Mutating a nanobody against a Streptomyces polyketide cyclase

The target is a polyketide cyclase from Streptomyces: MSGSIAQGTSQTHGNAHILHFLVRLPKRMEDVWPAVATPEGLSGWCTAVGFLQPRLDGAVSLPELGSGRVTAWDVDRVAEYTLEGGGRLRFHLERDGDTASVLRFTREFRGEGENEAVWRTRFERLIEYLGRG

The starting nanobody, numbered sequentially along its chain: EVQLQESGGGLVQAGGSLRLSCAASGSILSKNENGWYRQAPGKQREVVAVILSDGETIYVDSVKGRFTISRDNAKNTVYLQMNSLKPEDTAVYYCNVRYPGNSGRREWGKGTLVTVSS

The two are predicted to dock like this:
Amino acid sequence: MSGSIAQGTSQTHGNAHILHFLVRLPKRMEDVWPAVATPEGLSGWCTAVGFLQPRLDGAVSLPELGSGRVTAWDVDRVAEYTLEGGGRLRFHLERDGDTASVLRFTREFRGEGENEAVWRTRFERLIEYLGRG
Amino acid sequence: EVQLQESGGGLVQAGGSLRLSCAASGSILSKNENGWYRQAPGKQREVVAVILSDGETIYVDSVKGRFTISRDNAKNTVYLQMNSLKPEDTAVYYCNVRYPGNSGRREWGKGTLVTVSS
Repeated sequence: MSGSIAQGTSQTHGNAHILHFLVRLPKRMEDVWPAVATPEGLSGWCTAVGFLQPRLDGAVSLPELGSGRVTAWDVDRVAEYTLEGGGRLRFHLERDGDTASVLRFTREFRGEGENEAVWRTRFERLIEYLGRG
Repeated sequence: EVQLQESGGGLVQAGGSLRLSCAASGSILSKNENGWYRQAPGKQREVVAVILSDGETIYVDSVKGRFTISRDNAKNTVYLQMNSLKPEDTAVYYCNVRYPGNSGRREWGKGTLVTVSS
């Protein structure tokens, strides 16, 4: 079974943007967690990772998006990265039966350079990434 | 146009030290993320150390405890003190400043070569 990508309500106010995606994944949330919570995982589908300390208030550097802190960390459920000048990335996993999960993703940022198409392409890569293993 | 210029690279024996400097042509360092990256031959450029606008410093594991990033706002200069150098630290080192915003816009220096002999 392939995953699927649905976009929730997204908003733009001036140069401030909030994007919402809901991604249904044919893997349990515990099996998806490493893809959003480890350097190897994020680098495999999302963005390059310079470093990540996997804990609340841990340091994070995403060369393409900025550096900052882990602002939410609930193993298997929530990883949130808040980046100085680079906005916020929030990955929220929910269980969907015994074999699947839903990823609720929120991206907050200011300025140009990202849009819904960029993130849709990244989530297509996530689905492919998870299918490999 | 803001310019960044690295200096302080050179040839050093394993176990030695070097201090890299990155001078900015304008007052852009104090309110932005500054970083040192390096690129070894045949490899992609990688982050080494970051100093945030509030002064917090962040290091990759391979240099933690050996390298120290610092910033002198009065001189518009960011530094990388590199101690206990190893041959695997050989690379061209680049400083940068990251501007606020989602685009990932960075200003980069031209780089300074560090060669660590075994």

Every structure and every effect on binding described here is a computed prediction, not a measurement.

What does V50S/S53Y do in the nanobody's CDR2, where V50 grazes target S67 and S53 hydrogen-bonds to target E84 through both backbone and side chain? Predicted binding is weaker, so the starting design remains the parent, the best design so far. The candidate has no reliable pose, but tyrosine may be too large to reproduce serine's short-range bond.

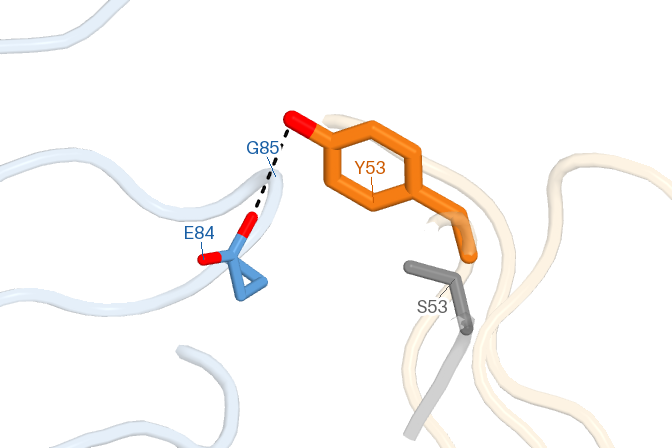
S53Y beside target E84 and G85, with the old side chain gray, the new one orange and target residues blue. The close-ups each come from a single predicted structure, whose polar contacts are dashed; the description keeps to bonds found in a majority of the models.

In CDR3, R98 lies against target L65 and G66 and bonds to the target backbone at L65 and G85, while N102 touches target F109 and bonds to target R110 and E114. How does R98V/N102W fare? Computed binding goes down. The candidate's placement is uncertain, though valine cannot supply arginine's side-chain hydrogen bonds, which may contribute.

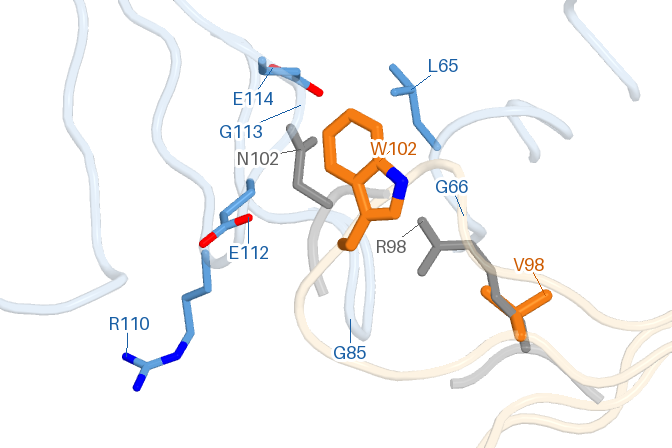
R98V/N102W with target L65, G66, G85, R110 and E114.

What follows from L52I/D54N/G101A, given that CDR2's L52 rests on target S67 and E84, D54 brushes that glutamate, and CDR3's G101 shares a backbone hydrogen bond with target G85? The modelled interaction gets weaker. These are chemically modest mutations, and without a dependable structure the loss cannot be traced to any one.

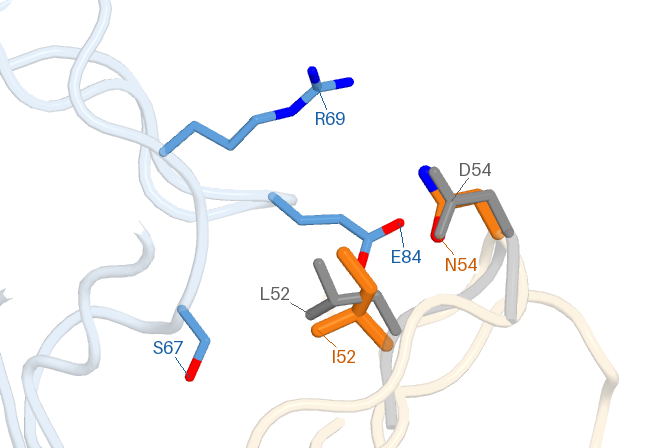
L52I/D54N near target S67, R69 and E84.

What about L52A/E56D in CDR2, which trims the leucine lying on target S67 and E84 and shortens a glutamate just reaching target R69? Predicted binding is weaker. No clear pose emerges, but alanine plausibly leaves a gap where leucine packed.

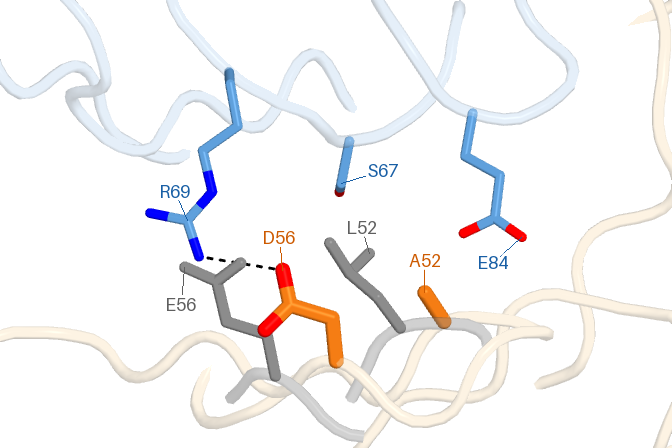
L52A/E56D with target S67, R69 and E84.

In CDR3, G101 bonds to target G85, and N102 to target R110 and E114. What happens with G101Q/N102H? Computed binding goes down. Both side chains grow, but the complex is too uncertain to show whether crowding is responsible.

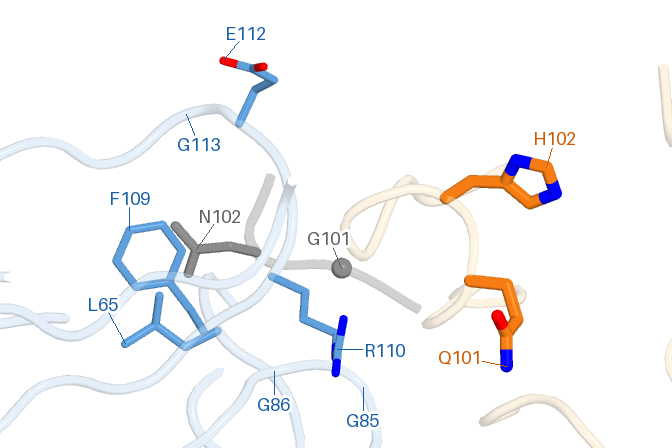
G101Q/N102H laid onto the parent's pose, near target G85, F109 and R110.

How does L52V/Y59D/N102F compare, altering CDR2's packing on target S67 and E84, its light touch on target F51, and CDR3's bonds to target R110 and E114? The modelled interaction gets weaker, with no trustworthy placement. Valine's shorter reach could cost packing, though either other mutation could matter as much.

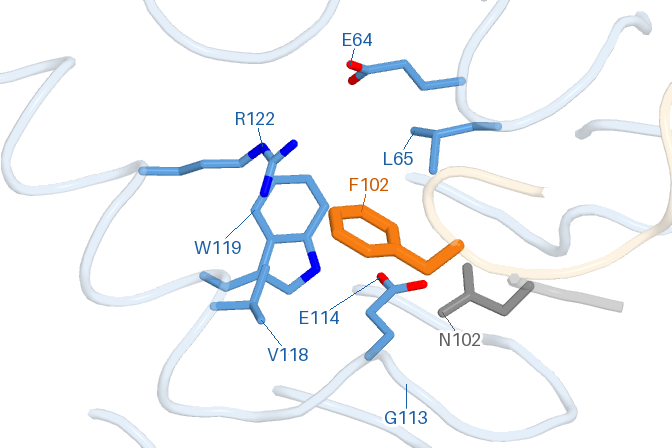
N102F among target E64, L65, E114, W119 and R122.

D54 and E56 in CDR2 and P100 in CDR3 only skim target E84, R69 and G85, respectively. What does D54S/E56V/P100T do? Predicted binding is weaker, and the pose is unresolved. One possible cost is removing a negative charge near the target's positive R69.

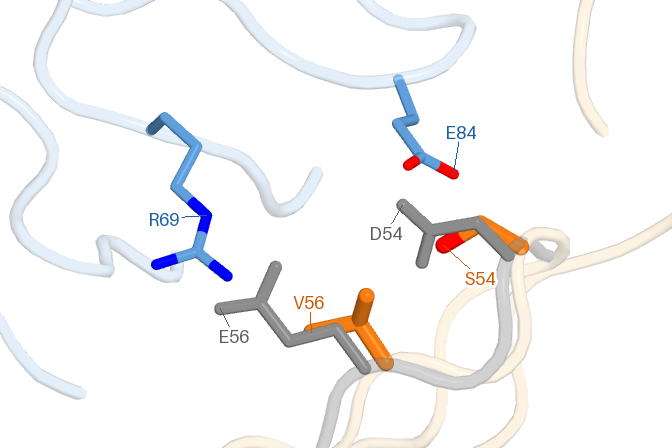
D54S/E56V beside target R69 and E84.

Where does P100G/G101D lead, when CDR3's P100 grazes target G85 and G101 bonds to its backbone? Computed binding goes down. Trading rigid proline for flexible glycine may loosen the loop, although there is no firm structure to confirm this.

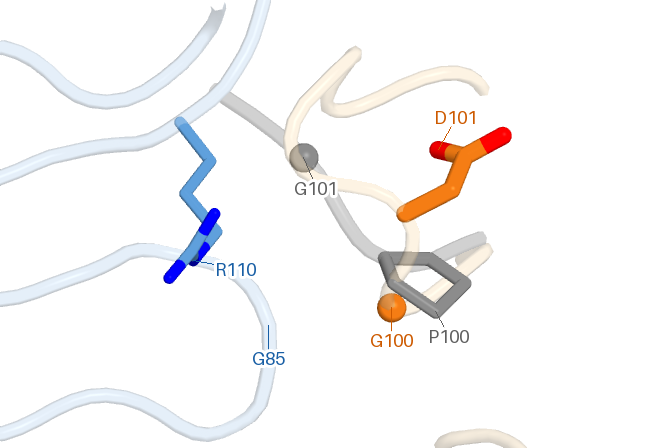
P100G/G101D overlaid on the parent's pose, with target G85 and R110.

CDR1's E33 hydrogen-bonds to target S67 but sits near the like charge of target E84. CDR2's Y59 brushes target F51, and CDR3's R98 bonds to target L65 and G85. What comes of E33D/Y59F/R98W? The modelled interaction gets weaker, and the starting design is still the parent. The geometry is uncertain, but aspartate may fall short of target S67, and tryptophan is unlikely to mimic arginine's bonding.

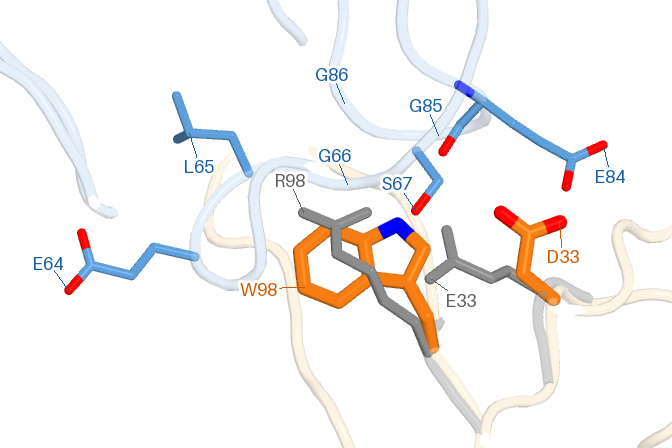
E33D/R98W placed on the parent's pose, near target L65, S67, E84 and G85.

What does E56D/N102V do, with CDR2's E56 just reaching target R69 and CDR3's N102 bonded to target R110 and E114? Predicted binding is stronger, and this candidate becomes the parent. D56 forms a salt bridge with target R69, while V102 gives up the hydrogen bonds and lies against target F109, G113 and E114. Either the charge pair or the compact nonpolar side chain could explain the gain. E56D also appears in the earlier loss alongside L52A, so its companions evidently matter.

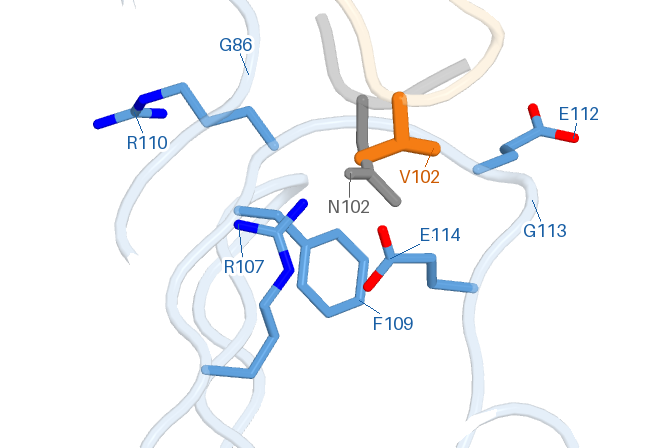
N102V among target F109, R110, G113 and E114.

In this parent, CDR2's I58 rests on target A59 and G68, while in CDR3 P100 skims target G85 and G101 bonds to it. How does I58L/P100A/G101E fare? Computed binding goes up, and all three mutations carry forward. L58 spreads across target F51, A59, S67, G68 and R69, suggesting that leucine's shape suits these strands. A100 still skims target G85, and E101 loses the backbone bond and only brushes target N15 and R110. Elsewhere, R106 gains a salt bridge with target E64 and V102 leaves target F109 and E114, so leucine cannot take sole credit.

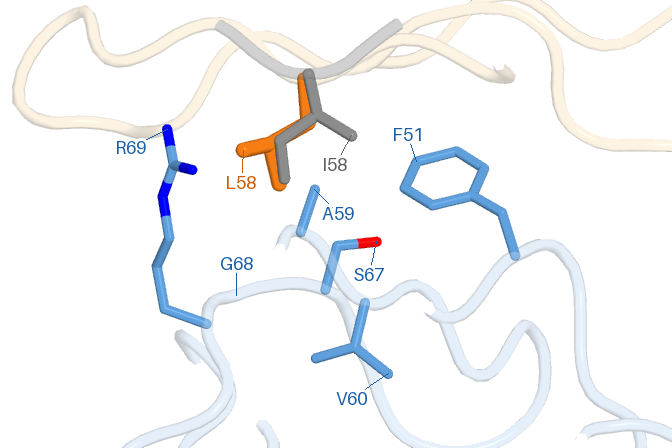
I58L against target F51, A59, S67, G68 and R69.

What happens with D54S/A100P, which replaces a CDR2 aspartate grazing target E84 and restores the CDR3 proline where alanine grazes target G85? The modelled interaction gets stronger, giving a new parent. S54 hydrogen-bonds to target E84 through backbone and side chain, and P100 settles onto target G85. Y59 gains a bond to target Q53 and S103 to target E112, although R106 loses its salt bridge. Offering the target's glutamate a hydroxyl in place of a like charge probably helps, as may a stiffer loop.

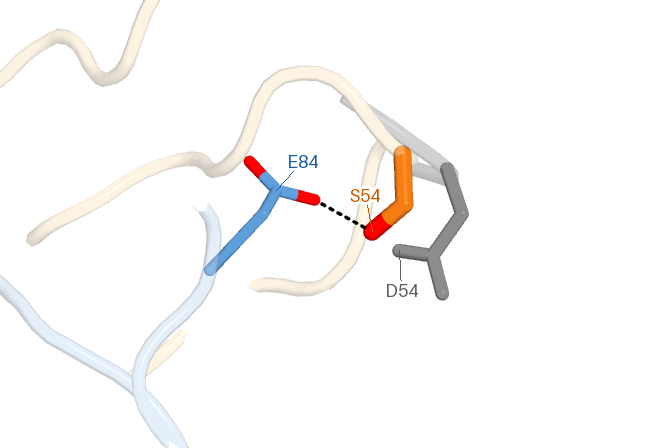
D54S beside target E84.

Neither V102 nor G104 in CDR3 now holds a steady target contact. What is the effect of V102N/G104N? Predicted binding is much weaker, and the parent stays. N102 merely brushes target R110, G111 and E112, and N104 bonds to the backbone of target E112. Meanwhile CDR2 loses the S54 side-chain bond to target E84, the L58 contact with target R69 and the Y59 bond to target Q53. New CDR3 contacts may come at the expense of CDR2's fit.

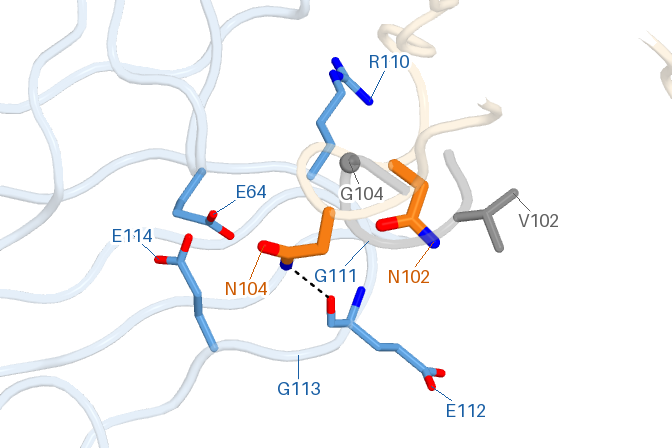
V102N/G104N near target R110, G111 and E112.

And P100A/G104N, replacing the CDR3 proline on target G85 and a glycine with no lasting contact? Computed binding goes down. A100 only skims target G85, N104 scarcely reaches target E64, and the bonds to target Q53 and E112 disappear. Lost proline packing may contribute, though G104N is common to this loss and the previous one.

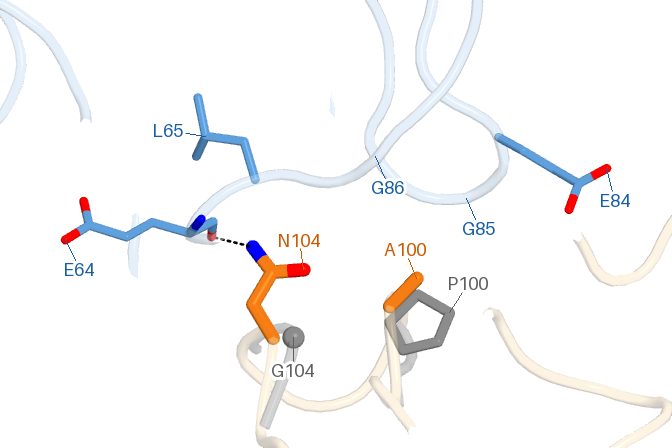
P100A/G104N with target E64 and G85.

CDR2's S54 bonds to target E84, and CDR3's S103 to the backbone of target E112. What does S54K/S103N change? Predicted binding is about the same, and the parent is kept. K54 only grazes target E84 despite its opposite charge, and N103 brushes target E64 and G113. V102 regains its packing against target F109 and E114, perhaps offsetting the lost bonds.

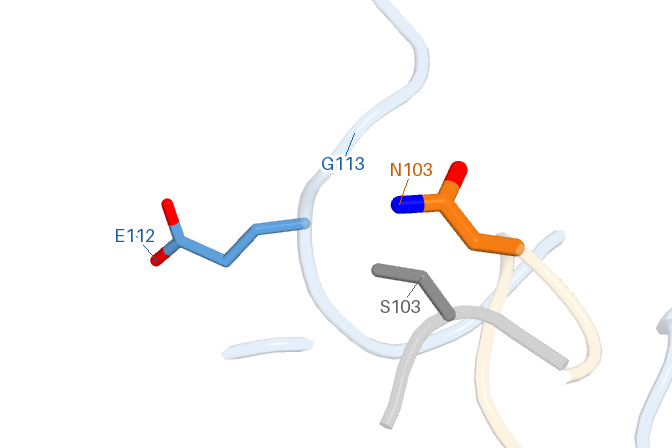
S103N beside target E112 and G113.

How does L52I/S53F/P100A fare, when CDR2's L52 lies on target S67 and E84, S53 bonds to that glutamate, and CDR3's P100 rests on target G85? The modelled interaction gets far weaker. I52 keeps leucine's partners, while A100 hardly meets target G85. F53 retains the backbone bond and presses against target E84 and G85, but has no hydroxyl to donate. Covering a charged group with a nonpolar ring is a likely cost, though not one isolated here.

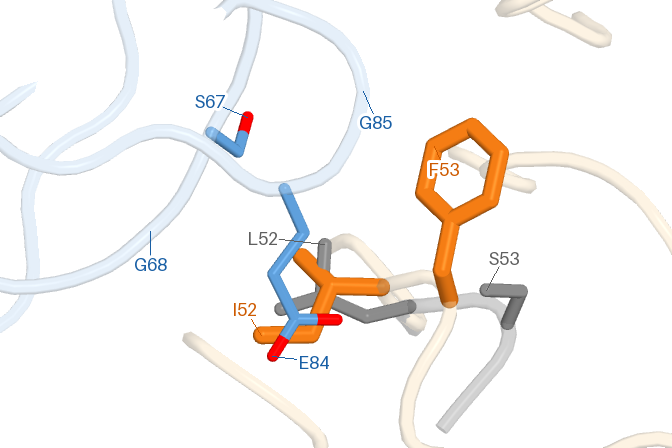
L52I/S53F with target S67, E84 and G85.

CDR2's L58 covers target F51, A59, S67, G68 and R69, and CDR3's R106 lies against target P63 and bonds to its backbone. What results from L58F/R106T? Computed binding goes down sharply. F58 loses target S67, T106 makes no steady contact, and the bonds from S54 to target E84 and Y59 to target Q53 vanish. The bulkier ring may displace CDR2, and threonine is probably too short to replace arginine.

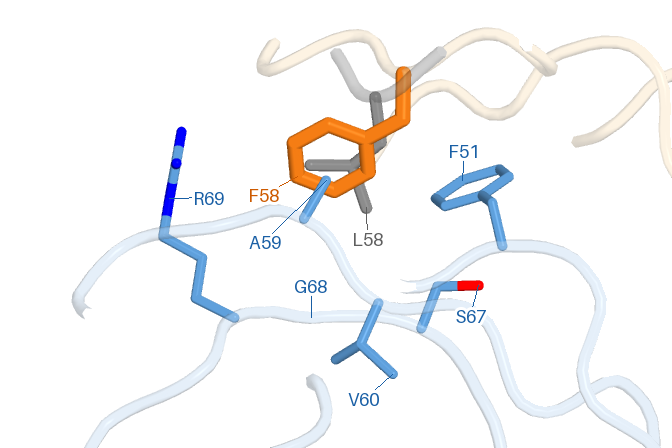
L58F against target F51, A59, S67, G68 and R69.

What does D56E/R106N do, with CDR2's D56 salt-bridged to target R69 and CDR3's R106 bonded to target P63? Predicted binding is weaker, so neither mutation is kept. E56 preserves the salt bridge, but N106 scarcely reaches target P63. Despite new backbone bonds from CDR3, L58 loses target R69 and Y59 loses target Q53. As with threonine, losing arginine's reach is a plausible cause.

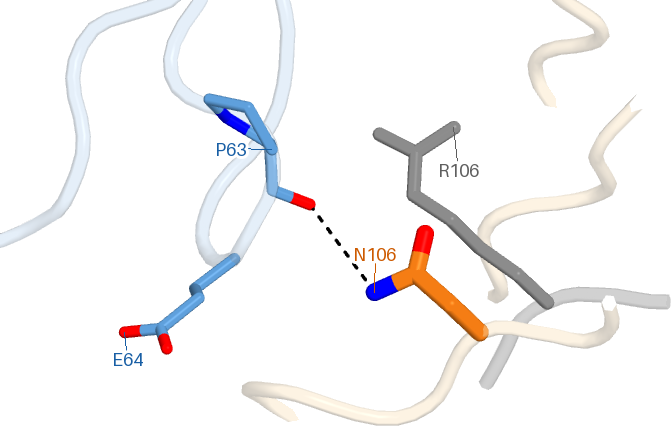
R106N near target P63 and E64.

The best design overall carries D54S/E56D/I58L/G101E/N102V, and its predicted binding is much stronger than the starting design's, with a confidently modelled interface: EVQLQESGGGLVQAGGSLRLSCAASGSILSKNENGWYRQAPGKQREVVAVILSSGDTLYVDSVKGRFTISRDNAKNTVYLQMNSLKPEDTAVYYCNVRYPEVSGRREWGKGTLVTVSS

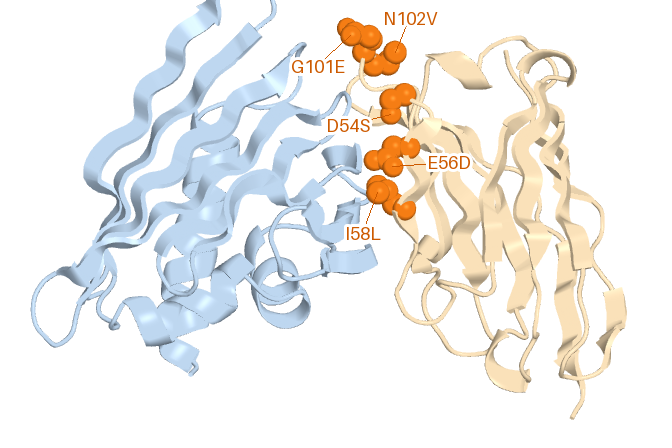
The whole final complex, with the target pale blue, the nanobody pale orange and side chains that differ from the start as orange spheres.

The predictions favor a binder whose CDR2 fits closely against the target's strands and the neighbouring loop. That means small hydrogen-bond donors at binder positions 53 and 54 facing target E84, an acid at 56 for target R69, and leucines at 52 and 58 for packing around target S67. Framework V47 and V60 cover target F51, while the Y59 backbone and D61 bond to target Q53, and E33 to target S67. In CDR3, the predictions favor long arginines at 98 and 106 that reach the target backbone at L65 and P63, and proline at 100 against target G85. E101 and V102 are carried along without firm final contacts, so their own value is unclear.

Candidates with aromatic residues at binder positions 53, 58 or 102, a replacement for L52 or either arginine, or asparagine at 104 all have weaker predicted binding. These are the changes to avoid, with the caution that each is tested only alongside other mutations.